# Side-chain substitutions in a minibinder against XerD

The site on the core-binding domain of the tyrosine recombinase XerD from Bifidobacterium longum posed a mixed chemical problem. A binder had to cover aliphatic side chains on neighboring helices while accommodating the charged groups around them. Every structure here was predicted, and every binding outcome was computed from those structures rather than measured.

Target sequence: NGFTRLTEQFLIHIGVERGLATATVTAYESDIAKYIDWLETRGIHEPDAITKQDVEDYIAALDQAGESARSKARRLASIHEFHRFAL

Starting 79-residue minibinder: SKAFRILIKLILDEDEWANSPELASRAARRAAQQVKETGESVEGVEEVIIDFHEVFRETGNESVADAIAQVLEVYRELQ

Here is the predicted structure of the unmutated complex.
């Protein structure tokens, strides 16, 4: 609930206002959902509680999981856009 | 990689440099110097920077994509 409305508004923003392709919006949705799941396991339940260190920690966790450099960059881009929208 | 982490920090600090072309240029130049100082292979470093640039361009973040393009340009000049 702490993220649900923001996420829905963000996906509408990128799909409607920015006109991104459906596949791109779906990829963003998937990326953001995984990020939020990770945040919640760390006790972060609302957007205002997220720090830059939390984002760095998430990307480091992806690195430890063996994701490619391009995949990690794509996830960072999605997260960056999400946070930019939320401000 | 160290280059990867330097780019992450540049991106996360966008609010510090995005409001001024002058500040954005300085941030990109600083990042390029830092990446050179890591001593990582030129080919590996360029691959990371190019991946970041393509991704941020594809996702429509033109401000960050422009800064990353400048990181690549300056990094190549430093070689």
């Amino acid at each position: 609930n702490g993220f649900t409305r923001l996420t829905e508004q963000f996906l509408i923003h990128i799909g409607v206002e920015r006109g991104l392709a459906t596949a791109t919006v779906t990829a963003y949705e998937s990326d953001i959902a995984k990020y939020i799941d990770w945040l919640e396991t760390r006790g972060i339940h609302e957007p205002d509680a997220i720090t830059k260190q939390d984002v760095e920690d998430y990307i480091a966790a992806l690195d430890q999981a063996g994701e490619s450099a391009r995949s990690k960059a794509r996830r960072l881009a999605s997260i960056h856009e999400f946070h930019r929208f939320a401000l | 990689s160290k280059a990867f982490r330097i780019l992450i920090k540049l991106i996360l600090d966008e609010d510090e440099w995005a409001n001024s072309p002058e500040l954005a240029s300085r941030a990109a130049r600083r990042a390029a110097q830092q990446v050179k100082e890591t001593g990582e292979s030129v080919e590996g470093v360029e691959e990371v920077i190019i991946d970041f640039h393509e991704v941020f361009r594809e996702t429509g973040n033109e401000s960050v994509a422009d800064a990353i393009a400048q990181v690549l340009e300056v990094y190549r000049e430093l070689q």

Each trial modified the baseline, meaning the best design up to that point.

## Ile11 to His and Glu16 to Tyr

In binder helix 1, Ile11 lay against target Leu76 and His80, while Glu16 grazed target Lys52. The variant's predicted engagement faded sharply, and the baseline stayed. His11 kept both neighbors and Tyr16 found no lasting partner. A polar imidazole may have suited the leucine surface poorly, though neither substitution was isolated.

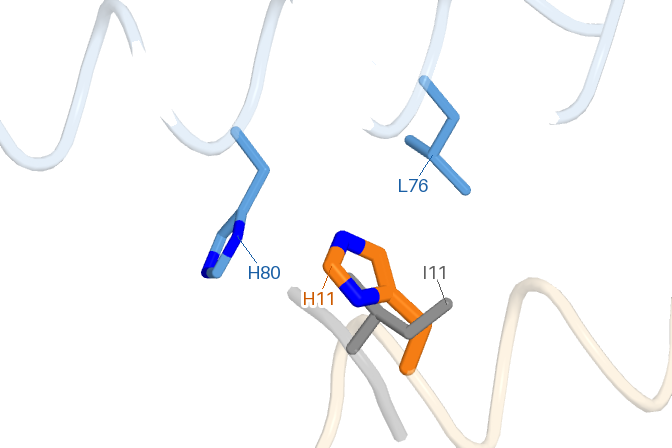
Ile11 to His beside target Leu76 and His80, with the old side chain gray, the new one orange and target residues blue. Here and below, any dashes link polar atoms that lie close in one sampled model; the text goes by what most predictions agree on, which may be fewer bonds.

## Ile11 to Trp and Thr59 to Met

Binder Ile11 touched target Leu76 and His80. Thr59, in binder helix 3, met target Tyr28 and Ala77, with backbone hydrogen bonds to Arg18 and Tyr28. With both substitutions, predicted binding weakened greatly, and neither was kept. The larger side chains reached more target residues, but the Arg18 bond and polar links to target Lys52 disappeared, suggesting that bulk disturbed the fit.

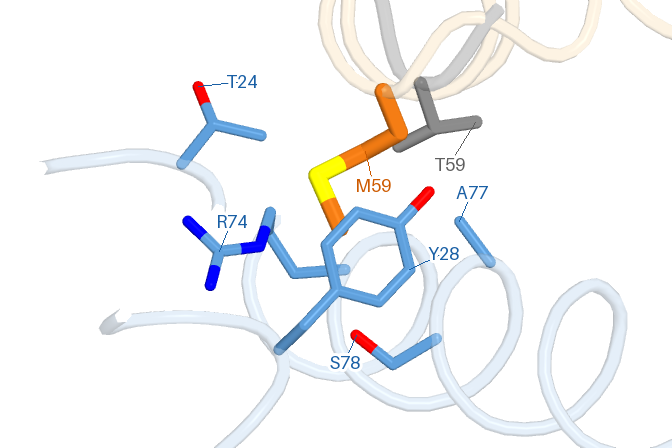
Thr59 to Met among target Tyr28, Arg74, Ala77 and Ser78.

## Asp51 to Ala and Phe52 to Ile

In binder helix 3, Asp51 formed a salt bridge with target Arg70, and Phe52 rested on target Ala73. The predicted call was enhanced binding, making this the baseline. Ala51 settled against target Ala69, while Ile52 only brushed Ala73. Smaller side chains may have fitted this alanine-rich face more easily.

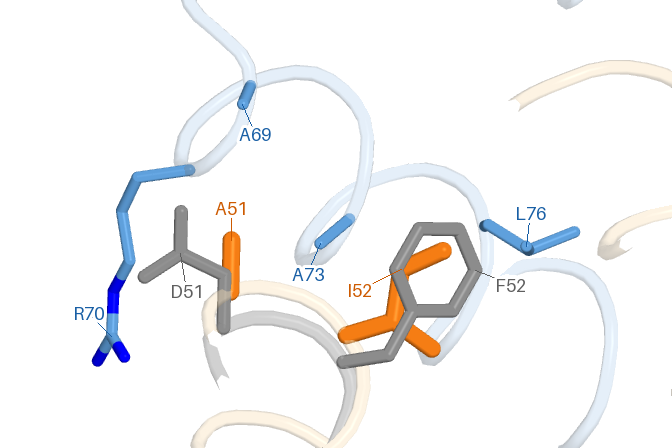
Asp51 to Ala and Phe52 to Ile near target Ala69, Arg70 and Ala73.

## Ile11 to His and Phe56 to Tyr

Binder Ile11 touched target His80, and Phe56 in helix 3 covered target Leu76, Ala77 and His80. Upon substitution, the modelled complex formed far less readily, so the baseline stood. His11 shifted to Leu76, while Tyr56 left it and hydrogen-bonded to His80. Burying added polar groups was plausibly costly.

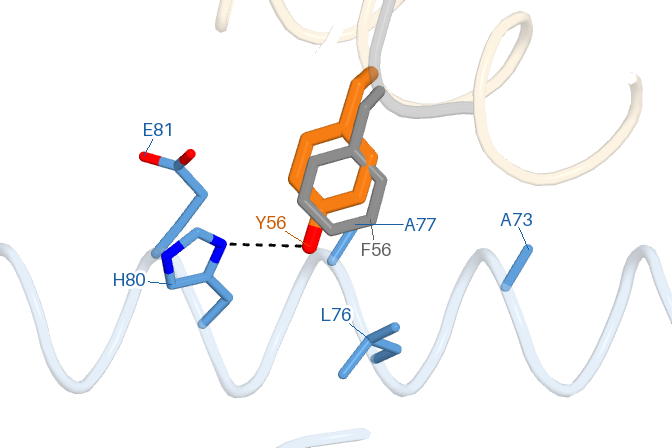
Phe56 to Tyr beside target Leu76, Ala77 and His80.

## Phe4 to Gln and Glu47 to Trp

Phe4, in binder helix 1, lay against target Ile59 and Lys72, while Glu47 in helix 3 skimmed target Ala69. Predicted engagement fell steeply, and the pair was dropped. Gln4 lost both partners, although Trp47 reached target Asp63, Ala69, Lys72 and Leu76. The indole apparently could not replace the missing phenyl ring.

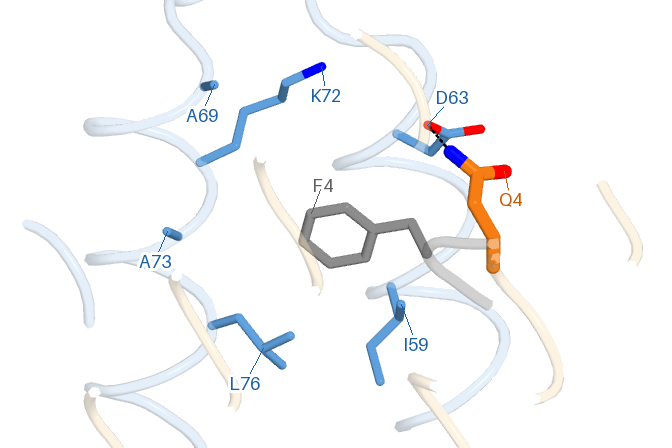
Phe4 to Gln near target Ile59, Asp63 and Lys72.

## Glu47 to Met

Binder Glu47 had only glancing contact with target Ala69. With methionine, predicted binding held steady, and glutamate stayed. Met47 made no persistent contact, consistent with a peripheral position.

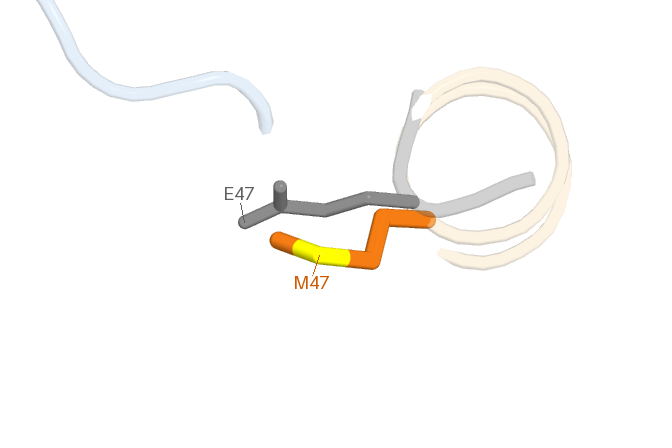
Glu47 to Met, with no target residue close enough to draw.

## Val48 to Ala and Phe56 to Val

Binder Val48 grazed target Ala69, whereas Phe56 spanned target Leu76, Ala77 and His80. The prediction was greatly reduced binding, and both substitutions were discarded. Neither smaller residue held contact with the target. Losing the aromatic cover seemed the likelier cause, though it was not tested alone.

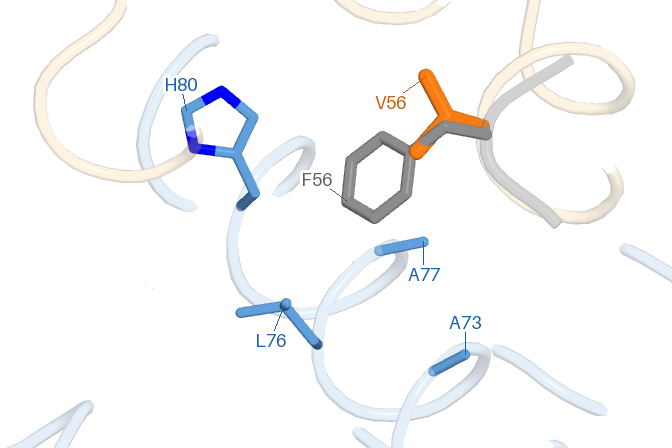
Phe56 to Val opposite target Leu76, Ala77 and His80.

## Phe4 to Tyr and Val55 to Tyr

Binder Phe4 met target Ile59 and Lys72, and Val55 in helix 3 met target Arg70, Ala73 and Arg74. The modelled complex formed about as readily with two tyrosines, leaving the baseline unchanged. Both kept those partners, and Tyr4 added a hydrogen bond to the Lys72 backbone. Preserved packing probably explained the tolerance.

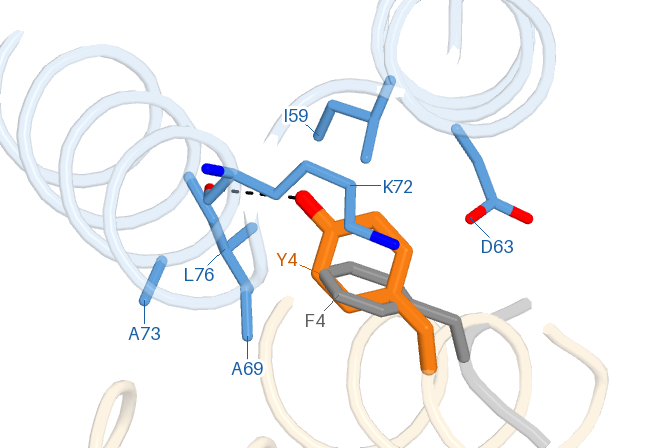
Phe4 to Tyr beside target Ile59, Asp63 and Lys72.

## Lys9 to Ser

Lys9, in binder helix 1, leaned on target Glu56. The variant's predicted engagement remained steady, and lysine was retained. Ser9 merely brushed target Lys52, suggesting that the long cationic side chain had contributed little.

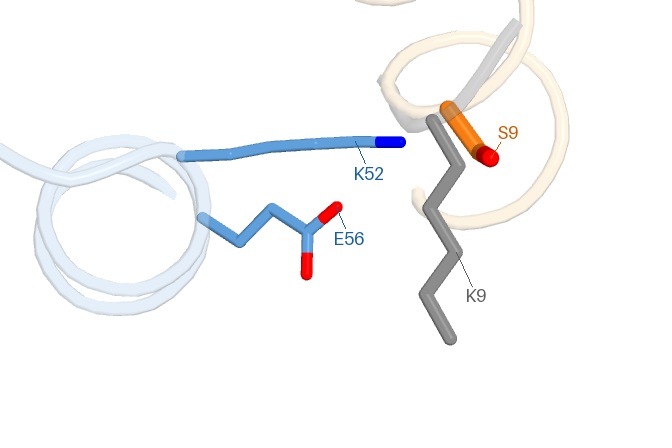
Lys9 to Ser near target Lys52 and Glu56.

## Lys9 to Gln and Glu14 to Leu

Binder Lys9 touched target Glu56, and Glu14 hydrogen-bonded to target His80. With this pair, predicted binding weakened, and the baseline stood. Gln9 scarcely reached Glu56, and Leu14 had no stable partner. Since position 9 had tolerated serine, losing the polar contact at 14 was the more plausible cause.

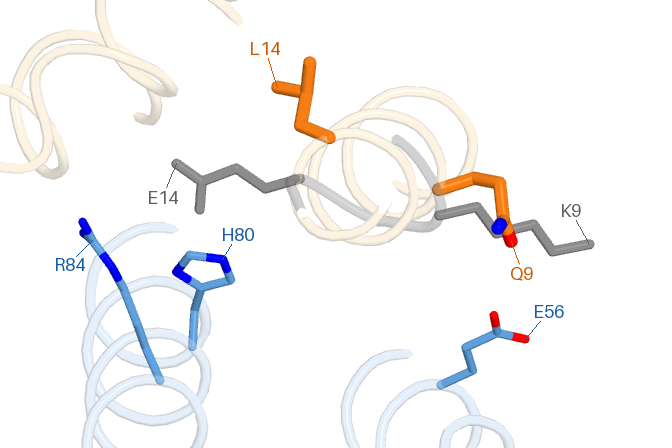
Lys9 to Gln and Glu14 to Leu near target Glu56, His80 and Arg84.

## Asp15 to Gln and Glu58 to Gln

Binder Asp15 skimmed target Lys52, while Glu58 in helix 3 formed a salt bridge with target Arg70. The predicted call was no appreciable change, and neither was adopted. Gln15 grazed target Leu87, and Gln58 hydrogen-bonded to Arg70, perhaps standing in for the ion pair.

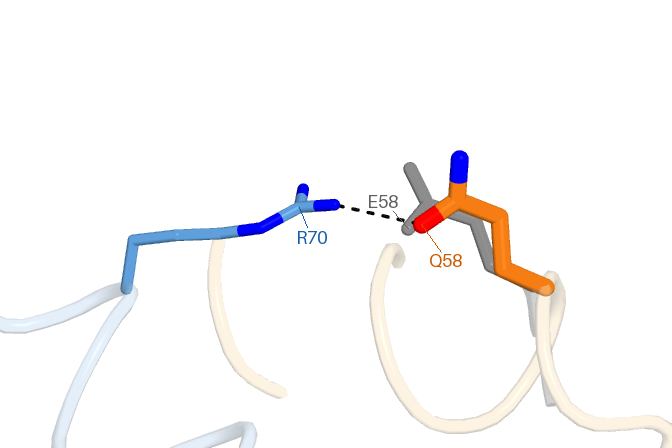
Glu58 to Gln beside target Arg70.

## Phe4 to Asp and Ala51 to Tyr

Binder Phe4 contacted target Ile59 and Lys72, and Ala51 contacted target Ala69. Upon substitution, the modelled complex formed much less readily, and the variant was set aside. Asp4 paired with Lys72 but left Ile59 and sat near the like-charged target Asp63. Tyr51 met target Arg70, which lost contact with binder Val55. Lost packing, repulsion and crowding could each have contributed.

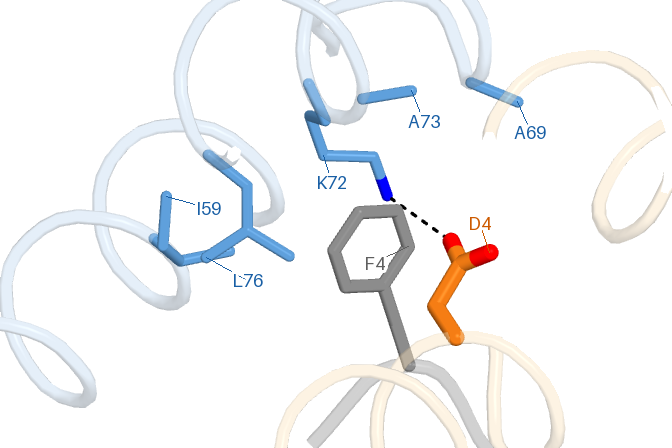
Phe4 to Asp near target Ile59 and Lys72.

## Thr59 to Val

Binder Thr59 made a backbone hydrogen bond to target Arg18. Predicted engagement intensified with valine, which entered the baseline. Val59 nestled against target Tyr28 and Glu81. Exchanging a hydroxyl for a methyl preserved the compact branched shape and probably offered the tyrosine ring a better nonpolar partner.

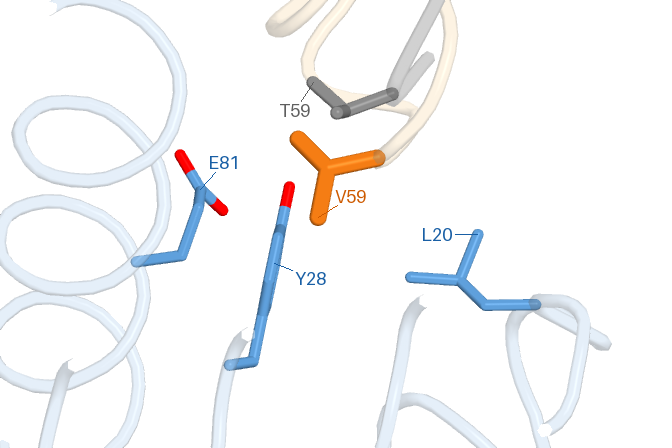
Thr59 to Val among target Leu20, Tyr28 and Glu81.

## Ile11 to His and Val55 to Trp

Binder Ile11 contacted target Leu76 and His80, and Val55 lay over target Ala73, Arg74 and Ala77. With these substitutions, predicted binding weakened severely, and neither was kept. His11 lost His80, while Trp55 extended to target Tyr28 and Arg70. Every His11 variant had fared much worse, casting suspicion on it, although each carried a second substitution.

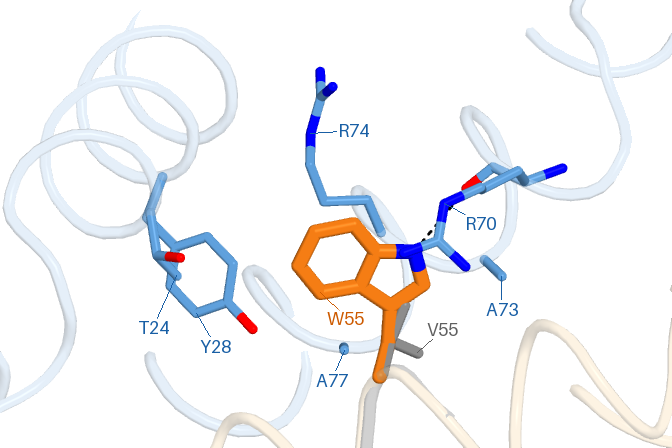
Val55 to Trp among target Tyr28, Arg70, Ala73 and Arg74.

## Ile8 to Lys

Ile8, in binder helix 1, rested on target Ile59. The prediction was essentially unchanged binding, so the baseline remained. Lys8 still touched Ile59, presumably using its methylene chain as a nonpolar surface.

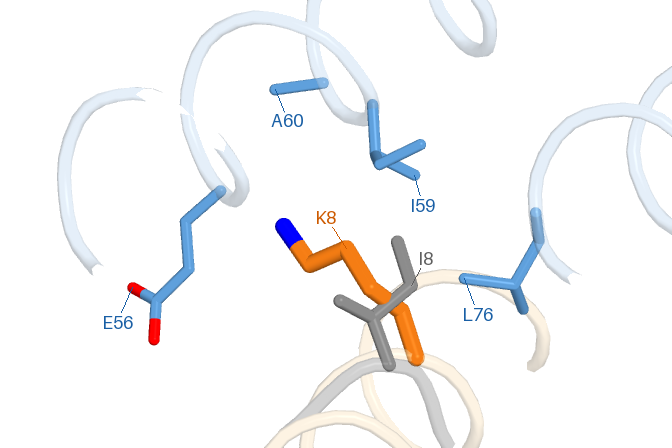
Ile8 to Lys near target Glu56, Ile59 and Leu76.

## Glu14 to His

Binder Glu14 hydrogen-bonded to target His80 and formed a salt bridge with target Arg84. The modelled complex formed about as readily with histidine, and glutamate stayed. His14 lay against His80 without either bond, hinting that reaching His80 mattered more than carrying a charge.

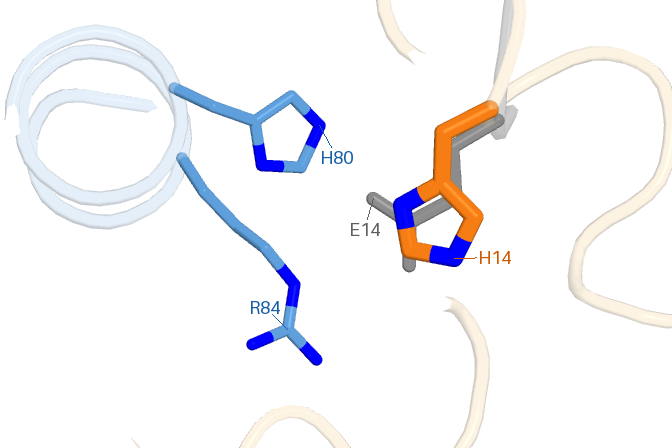
Glu14 to His beside target His80 and Arg84.

## Phe4 to Ile and Leu12 to Tyr

Binder Phe4 touched target Ile59, Asp63, Lys72 and Leu76, while Leu12 touched target Lys52, Val55 and Glu56. The variant's predicted engagement faded, and it was dropped. Ile4 retained only Lys72, and Tyr12 exchanged Glu56 for target His80, bonding to its backbone. That bond apparently did not offset the diminished packing.

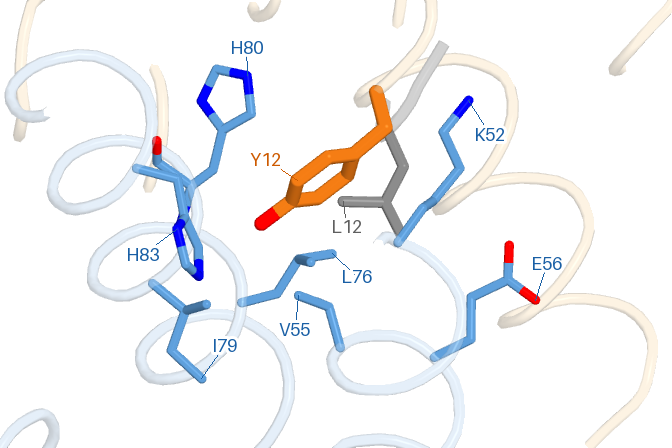
Leu12 to Tyr among target Lys52, Val55, Glu56 and His80.

## Ile8 to Ala and Ile52 to His

Binder Ile8 contacted target Ile59, and Ile52 contacted target Ala73. With both substitutions, predicted binding improved, and the pair joined the baseline. Ala8 met target Leu76, and His52 kept Ala73. Binder Phe4, Arg5 and Leu12 gained contacts with target Leu62, Asp63 and Ile59, respectively. Alanine may have let helix 1 settle closer, but its effect could not be separated from histidine's.

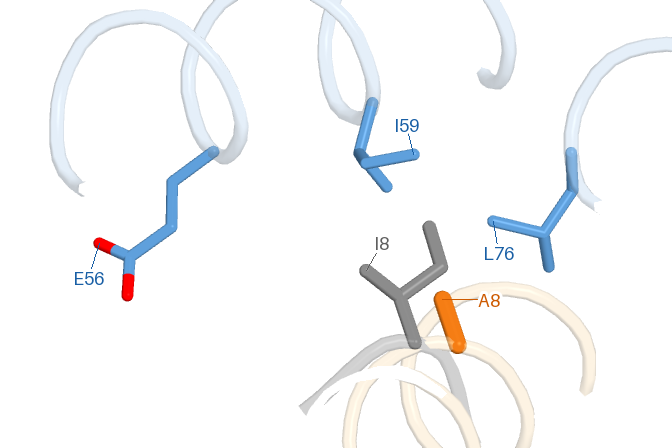
Ile8 to Ala near target Glu56, Ile59 and Leu76.

## Ile11 to Asn

Binder Ile11 rested against target His80. The predicted call was reduced binding, so isoleucine stayed. Asn11 replaced that packing with a backbone hydrogen bond, and binder Lys9 came near the like-charged target Lys52. This single substitution supported a preference for aliphatic packing at position 11.

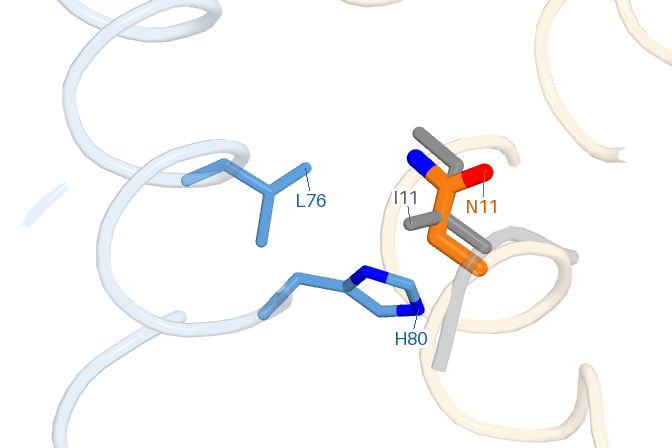
Ile11 to Asn beside target Leu76 and His80.

## The resulting design

The best design overall was: SKAFRILAKLILDEDEWANSPELASRAARRAAQQVKETGESVEGVEEVIIAHHEVFREVGNESVADAIAQVLEVYRELQ

It carried Ile8 to Ala, Asp51 to Ala, Phe52 to His and Thr59 to Val. Its predicted binding ranked far above the start's, and its interface was modelled with confidence.

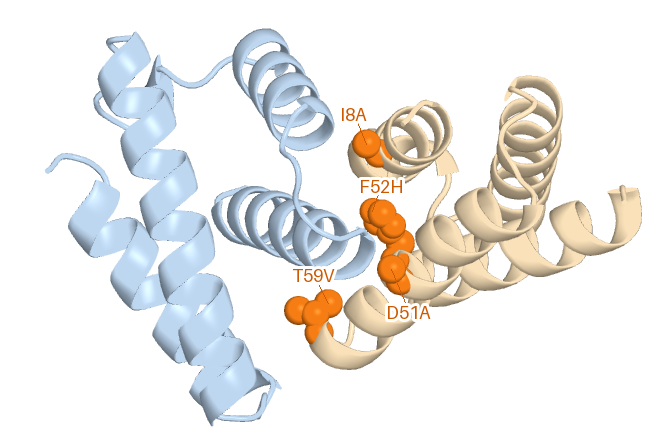
The whole final complex, with the target pale blue, the binder pale orange and side chains differing from the start as orange spheres.

## What the target asked of a binder

On binder helix 1, the predictions favored an aromatic ring at position 4 against target Ile59 and Lys72, isoleucine at 11 beside target His80, and a polar residue at 14 able to reach that histidine. Binder Leu12 covered target Val55 and Ile59, with a small alanine nearby at binder position 8.

On helix 3, they favored phenylalanine at 56 over target Ala77 and His80, and compact, nonpolar valine at 59 against target Tyr28. Binder Ala51, His52 and Val55 fitted the face around target Ala69 and Ala73, while Glu54 and Glu58 paired with target Arg70. Binder positions 9 and 47 tolerated single substitutions.

The predictions disfavored variants with nonaromatic residues at binder position 4, polar or oversized residues at 11, or valine or tyrosine at 56, although most of that evidence came from paired substitutions. Added bulk often reached more of the target without improving predicted binding.